# Designing a minibinder against Helicobacter DsbA

A phenylalanine sits between the two active-site cysteines of Helicobacter DsbA, a thiol:disulfide interchange protein. The surface around this aromatic ring is the site for a 66-residue minibinder.

Target sequence: MLFSSALAQAQMQAQIAEGEDYITLQEPLPNAQNTLIEVYSYACPFCYKYSKILPQVIENLPQGMVFKPYHLEQKGSYGKSANLVFAALITIDENKGVDINDEKLSAFQKAKRAYFDEYHMKKNRWKNGADEAGFVQSGLKAAGVSDEEYRLALEQPRAKELLKEWGSSYKIALVQGIPAFVVNGKYLIKTNAIKSIEDLSAKIKELAEK

Starting binder: MKVTLQDLADGIESLPLNMDPAIREKAKQLARQAKTPREFVRLMRGSGLFEEGYVRQFRDLVDESQ

Folding the sequences together gives this model.
Amino acid sequence: MLFSSALAQAQMQAQIAEGEDYITLQEPLPNAQNTLIEVYSYACPFCYKYSKILPQVIENLPQGMVFKPYHLEQKGSYGKSANLVFAALITIDENKGVDINDEKLSAFQKAKRAYFDEYHMKKNRWKNGADEAGFVQSGLKAAGVSDEEYRLALEQPRAKELLKEWGSSYKIALVQGIPAFVVNGKYLIKTNAIKSIEDLSAKIKELAEK
Amino acid sequence: MKVTLQDLADGIESLPLNMDPAIREKAKQLARQAKTPREFVRLMRGSGLFEEGYVRQFRDLVDESQ
């Protein structure tokens, strides 16, 4: 029955809707094909909430899709310092062949978890901008990284490249705020329409195929 | 996570960066006015200033903390 078959296909393809579930960016993010980008901040309570399910979201990614964490410097008193710490720690992880998504081995993951827990669970504000040294040291200590390792990593081209890439976070945060999930650098998932982990993973999979 | 009114104020900073500063400040004022996180969500919804999707994000954050 051609009519019934066509209707069923249309209903399956109408699982998500532009405007309601996602926005198509007018200018795609560079070098983002086959990626899921999360724009987040250590100081964002929604980002802290999503951080608990992010490992499952990453595990569910379509084959060949790479997760890229993009830290937004415009939020929190230490957004720029957090960018520096995270860029250095990712560089260190990569130099050692450590997966930045490995919650047990990644220096980046250890620092990110420590900042999330200190800020949101322990309510540590590092004096609301007056203790940058303490903020940086908290992340480095959690990561097991010395001041010298940190400073040397920041001088590497890779750390500078990461900081430049994360500059794209600003234009995403203008459109929607954070956390924000961008598929293939083109499709910004509307976070306020996500219903569950399963819903988020299904949206990512569908958008990855466009 | 135990969600406080301060956490909700921090959550207001996660809304779009180009949000009208007066509307953002109004949201912060509602967080200071509220006696509980649940009251903040009700005030936010009642203000009519925010898309319902954003109100639901705050509601979900508060509900999951209970």

All structures here are computed, and the effect of each edit is inferred from how a prediction model rates the interface, with nothing measured in the laboratory.

At the start, binder helix 4 lies against that phenylalanine, target F46. Binder helix 1 pairs its acidic side chains with target K75, K123 and R125, and the loop after it runs along target residues A173 to Q176. Each trial edits the running best, initially the starting binder, and is compared with it.

## Helices 1 and 4 beside polar target residues

What happens with Y54->H in binder helix 4? Predicted binding is about the same, and the edit is not kept. The tyrosine only grazes target Q176 and N192, while the smaller histidine rests against N192. That closer contact seems to add little.

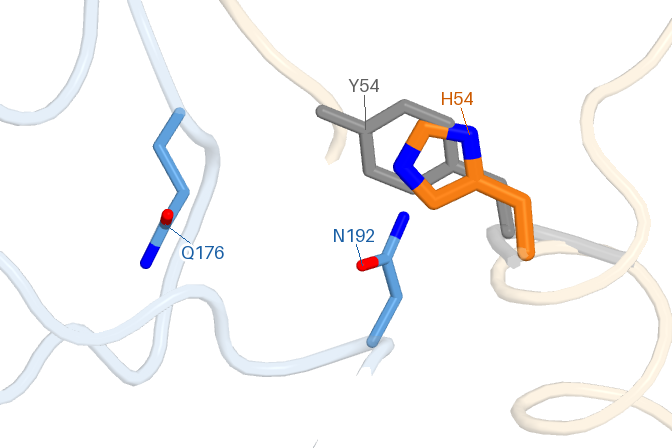
Y54->H near target Q176 and N192, with the old side chain gray, the new one orange and target residues blue. The close-ups each come from a single predicted structure, whose polar contacts are dashed; the discussion ignores those that don't recur across predictions.

How does reversing a charge in helix 1, D10->R, play out? Predicted binding is weaker, so D10 stays. Both side chains touch target P45 and hydrogen-bond to target Y119. However, aspartate forms a salt bridge with target R125, whereas arginine puts a positive charge beside it, and repulsion is the likely cost.

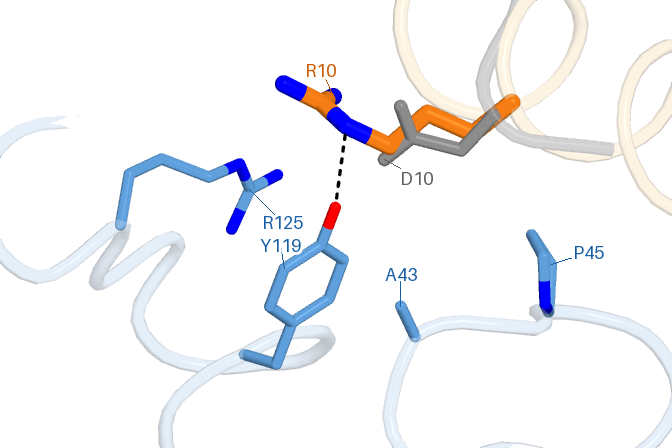
D10->R with target P45, Y119 and R125.

What about an acid in helix 4, G53->E? This scores below the running best and is dropped. Glycine hardly reaches target N192, while glutamate presses against it and forms a salt bridge with target K190. Binder P16 also loses contact with target V175. A side chain here may shift the binder enough to outweigh the new charge pair.

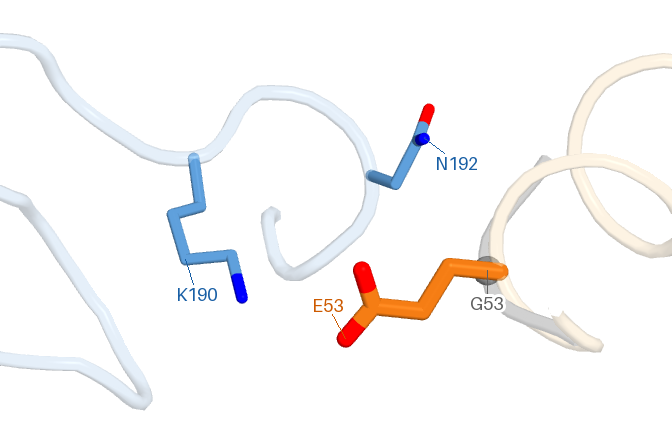
G53->E with target K190 and N192.

## Helix 4 along target F46 and N192

Can a flexible side chain stand in for a ring, as in F58->M? Predicted binding is far weaker, and F58 stays. The phenylalanine lies against target F46, but with methionine the binder cannot be placed reliably. Loss of the aromatic pairing is a plausible cause, though there are no dependable new contacts to examine.

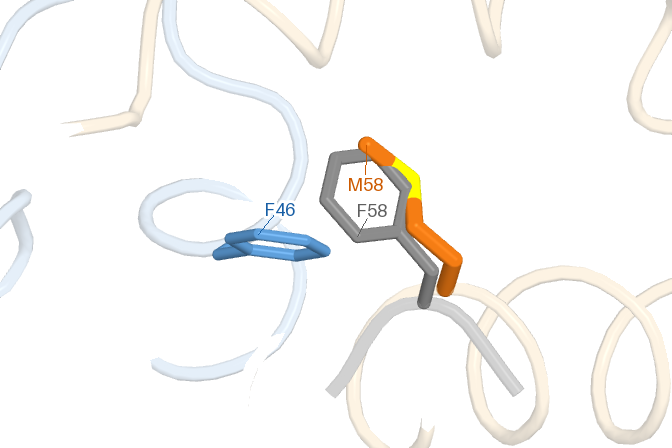
F58->M beside target F46.

Does a larger ring, F58->W, suit the same spot? It is predicted to diminish binding sharply and is discarded. Tryptophan still meets target F46, but hydrogen bonds vanish elsewhere, from binder K2 to target K123 and from binder D10 to target Y119. Taken with the methionine result, this suggests that the position depends on phenylalanine's particular size and shape.

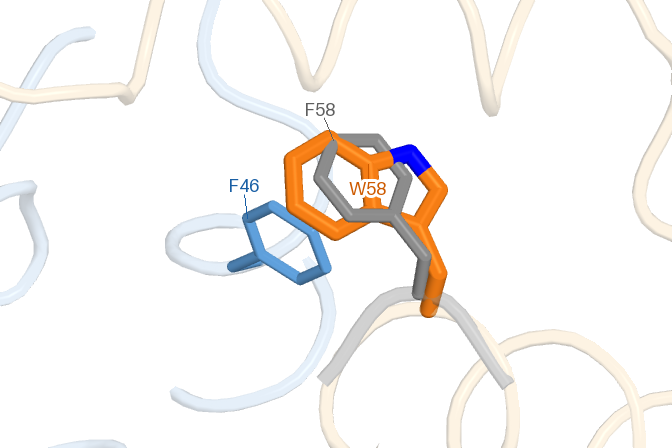
F58->W beside target F46.

How does a ring fare one position earlier, with Q57->Y? It scores far below the running best, which keeps its glutamine. That side chain fits against target F46 and N192, whereas the tyrosine variant has no trustworthy bound arrangement. A broad, rigid ring may be too much for this space.

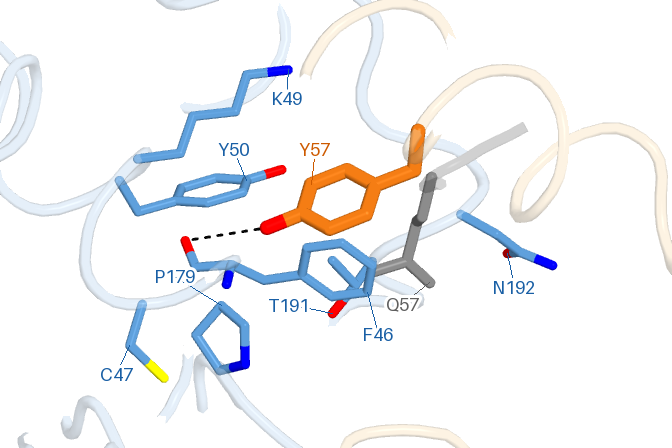
Q57->Y amid target F46, Y50, T191 and N192.

What does a single methyl group do, in G53->A? Predicted binding is reduced, so glycine remains. Alanine makes fuller contact with target N192, but binder Q57 loses its own contact with that residue. Since alanine and glutamate both fall short, the likely problem is a lack of room for a side chain.

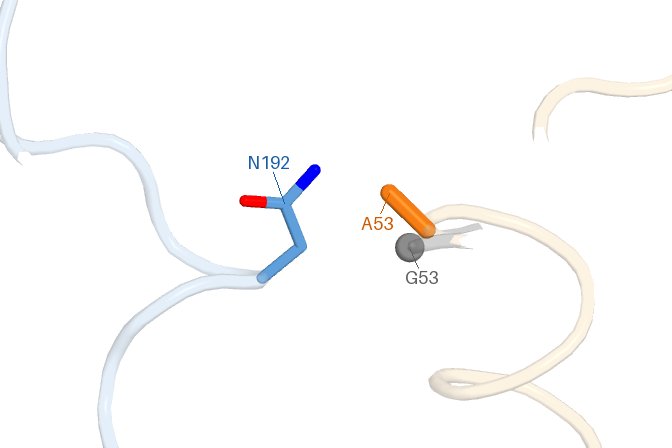
G53->A next to target N192.

## The charged patch at target K75 and R125

Does exchanging one basic residue for another in helix 2, R24->K, matter? Predicted binding is essentially unchanged, and R24 is retained. Arginine sits near the like charge of target K75, while lysine makes no lasting target contact. The binder loop gains backbone hydrogen bonds to target L174, but binder E13 loses one to K75, so the effects may cancel.

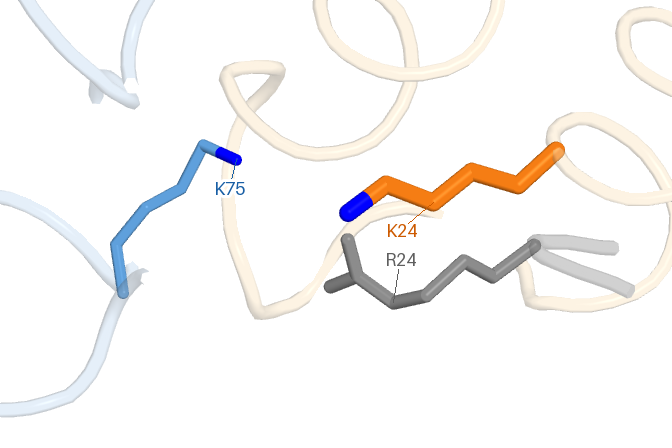
R24->K near target K75.

What follows when an amide in helix 1 becomes an acid, Q6->E? Predicted binding is stronger, and this design becomes the running best. Glutamine only brushes target R125, whereas the similarly sized glutamate forms a salt bridge with it. The charge pair probably accounts for the gain, despite a lost backbone hydrogen bond between binder K2 and target K123.

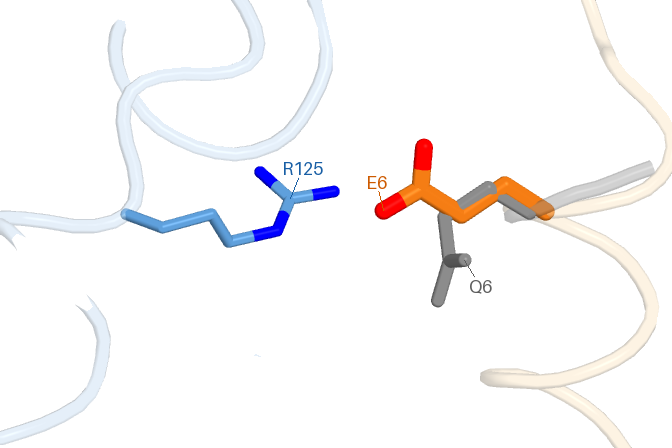
Q6->E beside target R125.

## The binder loop and helix 4

How do two added rings fare, P16->F in the loop and G53->Y in helix 4? Together they are expected to hurt binding badly, and neither is kept. Proline rests on target V175 and Q176, and glycine lies near target N192, but the edited binder has no reliable placement. Crowding at position 53 would fit the earlier trials, although the two effects cannot be separated.

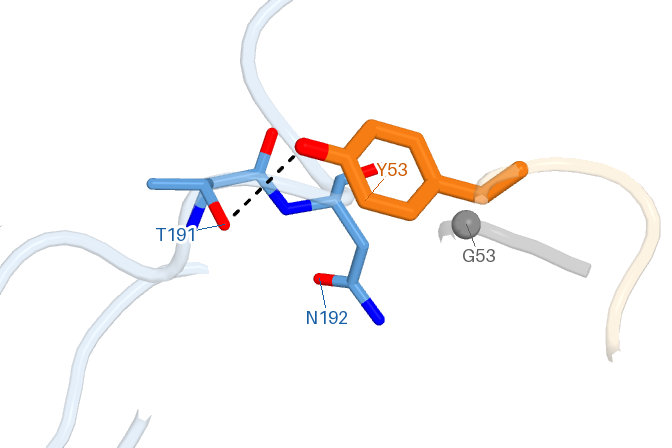
G53->Y with target T191 and N192.

What if helix 4 takes a methionine, Q57->M? The edit is predicted to boost binding and joins E6 in the running best. Methionine keeps the contacts with target F46 and N192 and adds target T191, while binder L17 gains a backbone hydrogen bond to target L174. A slim, flexible, nonpolar chain can probably fill a space that tyrosine cannot.

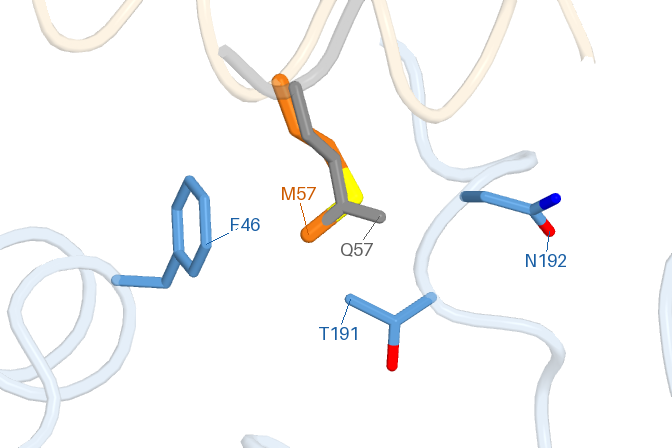
Q57->M with target F46, T191 and N192.

What comes of pairing L17->F in the loop with R56->K in helix 4? Predicted binding is improved, and both edits are carried forward. Phenylalanine keeps leucine's contacts with target Y170, A173 and L174 and also reaches target L72. Lysine gives up arginine's hydrogen bond to the backbone of target N192 and only skims target I194 and K195.

Helix 1 changes partners too: binder E6 and D10 lose their salt bridges to target R125, and D10 pairs with target K75. Fuller hydrophobic packing by F17 is a reasonable explanation for the gain, but this trial isolates neither edit.

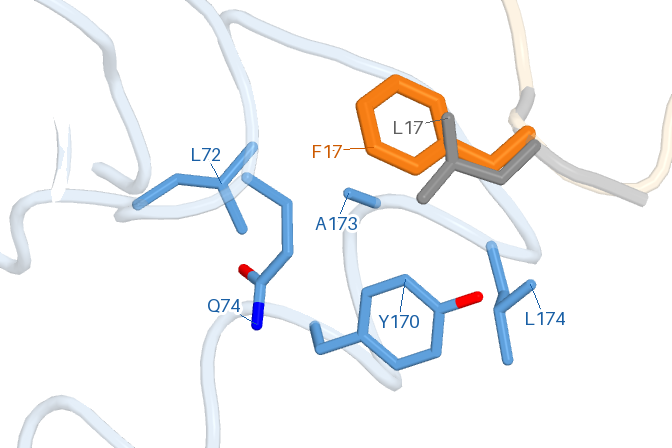
L17->F among target L72, Y170, A173 and L174.

Where does N18->G in the loop lead when combined with the reversal K56->R? The pair scores about level with the running best and is not adopted. Glycine keeps a backbone hydrogen bond with target L174 but loses asparagine's other contacts there, and binder F17 loses its hydrogen bond to the same residue. Arginine regains the backbone of target N192. These changes may be minor, or they may offset each other.

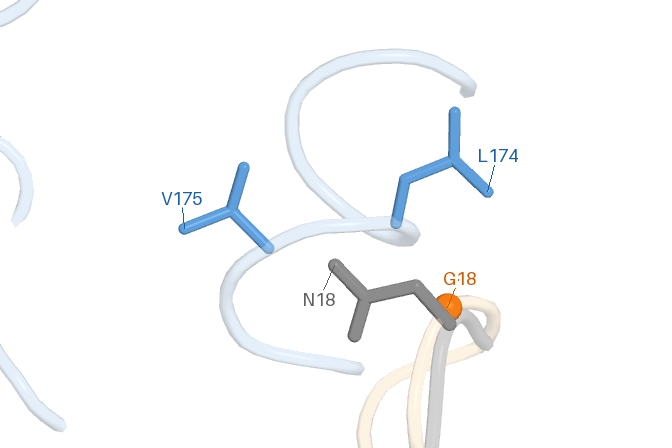
N18->G beside target L174 and V175.

What happens when helix 4 sheds two charges through K56->G and E64->N? Predicted binding holds about steady, and the running best stands. Glycine loses lysine's faint touch on target I194 and K195, and asparagine trades a salt bridge with target K49 for a glancing contact. Neither charge appears essential, at least when both go together.

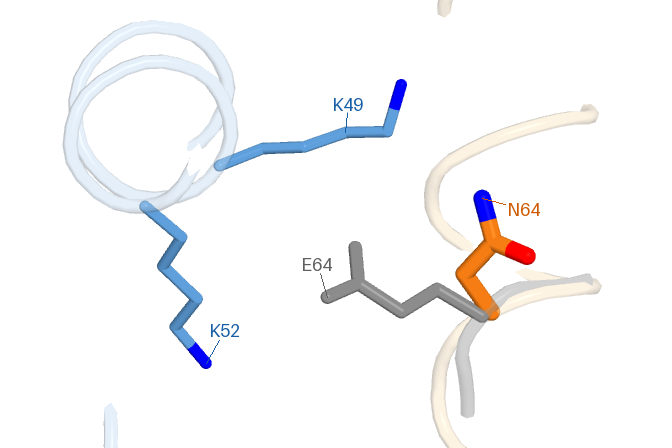
E64->N near target K49 and K52.

Can the loop take a polar residue, L15->N? Predicted binding is greatly reduced, so leucine stays. Leucine scarcely meets target G177, and asparagine only brushes target Q176 and G177, so direct contacts explain little. Nearby, however, binder S14, P16 and F17 lose their packing against target F46, V175 and L72, respectively. Leucine may therefore hold the loop in shape from within the binder.

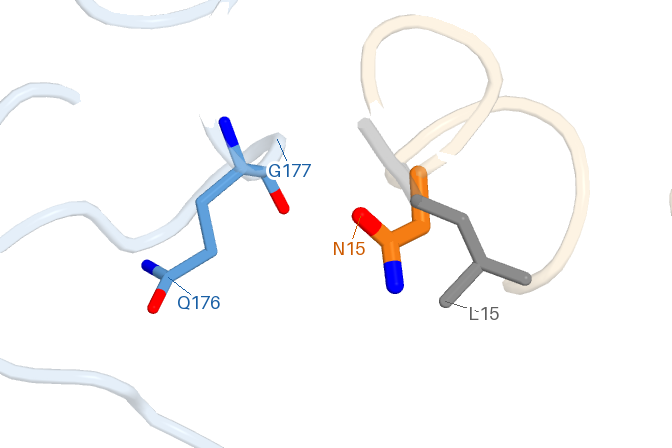
L15->N near target Q176 and G177.

How does the reversal F17->L fare alongside G53->A? The combination scores far below the running best and is dropped. Leucine loses the reach to target L72 and a backbone hydrogen bond to target L174. Alanine again leans on target N192, while binder M57 loses target T191. Alanine alone is unfavorable in an earlier trial, so the loss cannot be assigned entirely to position 17.

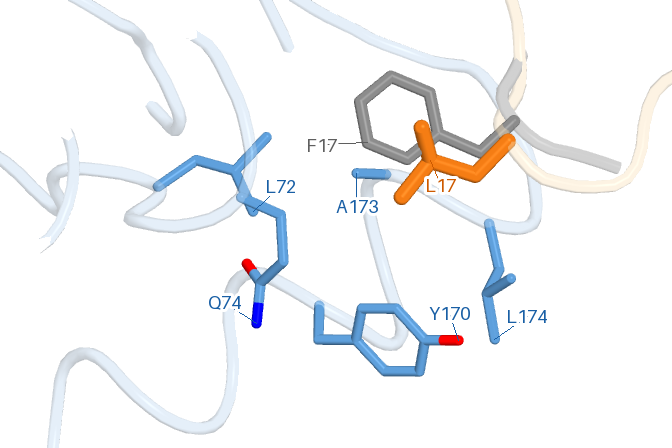
F17->L among target L72, Y170, A173 and L174.

What results from L15->R in the loop together with F58->S in helix 4? Predicted binding is much weaker, and both edits are discarded. Leucine lies lightly against target G177 and phenylalanine against target F46, but the variant finds no dependable position on the target. Both hydrophobic residues are sensitive to single edits, so either polar replacement could be responsible.

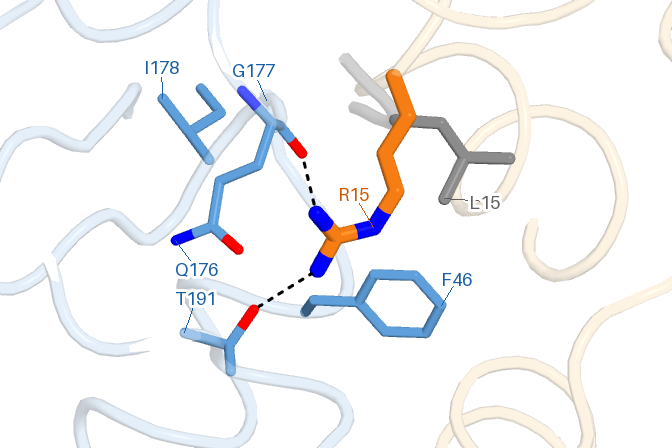
L15->R with target F46, Q176, G177 and I178.

## The whole interface

The best design overall carries Q6->E, L17->F, R56->K and Q57->M. Its predicted binding is far stronger than that of the starting binder, and its interface is modelled with confidence.

Final binder: MKVTLEDLADGIESLPFNMDPAIREKAKQLARQAKTPREFVRLMRGSGLFEEGYVKMFRDLVDESQ

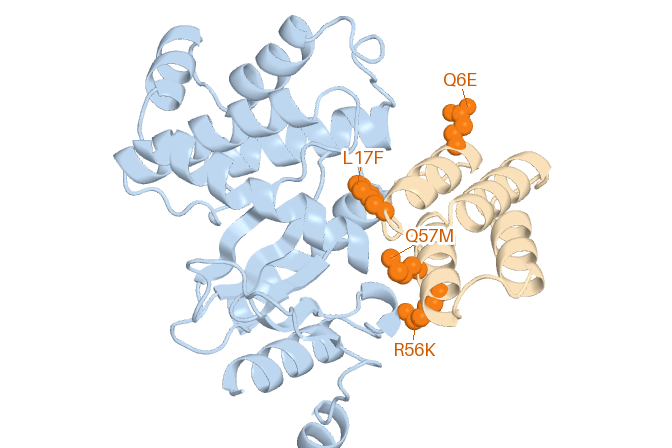
The final complex, with the target pale blue, the binder pale orange and side chains that differ from the start as orange spheres.

The predictions favor a closely fitted hydrophobic face against target F46, with phenylalanine at binder position 58 and flexible methionine at 57, alongside binder L61. In the binder loop, they favor leucine at 15 and probably phenylalanine at 17, which reaches target L72 and Y170 while the loop backbone hydrogen-bonds to target A173 and L174. Acids suit binder positions 6 and 10, facing the target's basic patch, although their partners vary and the E6 salt bridge is absent from the final model.

Binder positions 18, 24, 54, 56 and 64 appear more tolerant, with some of that evidence coming from paired edits. The predictions argue against adding a side chain at binder G53, a positive charge at 10, a polar residue at 15 or tyrosine at 57, and against replacing F58 even with methionine or tryptophan.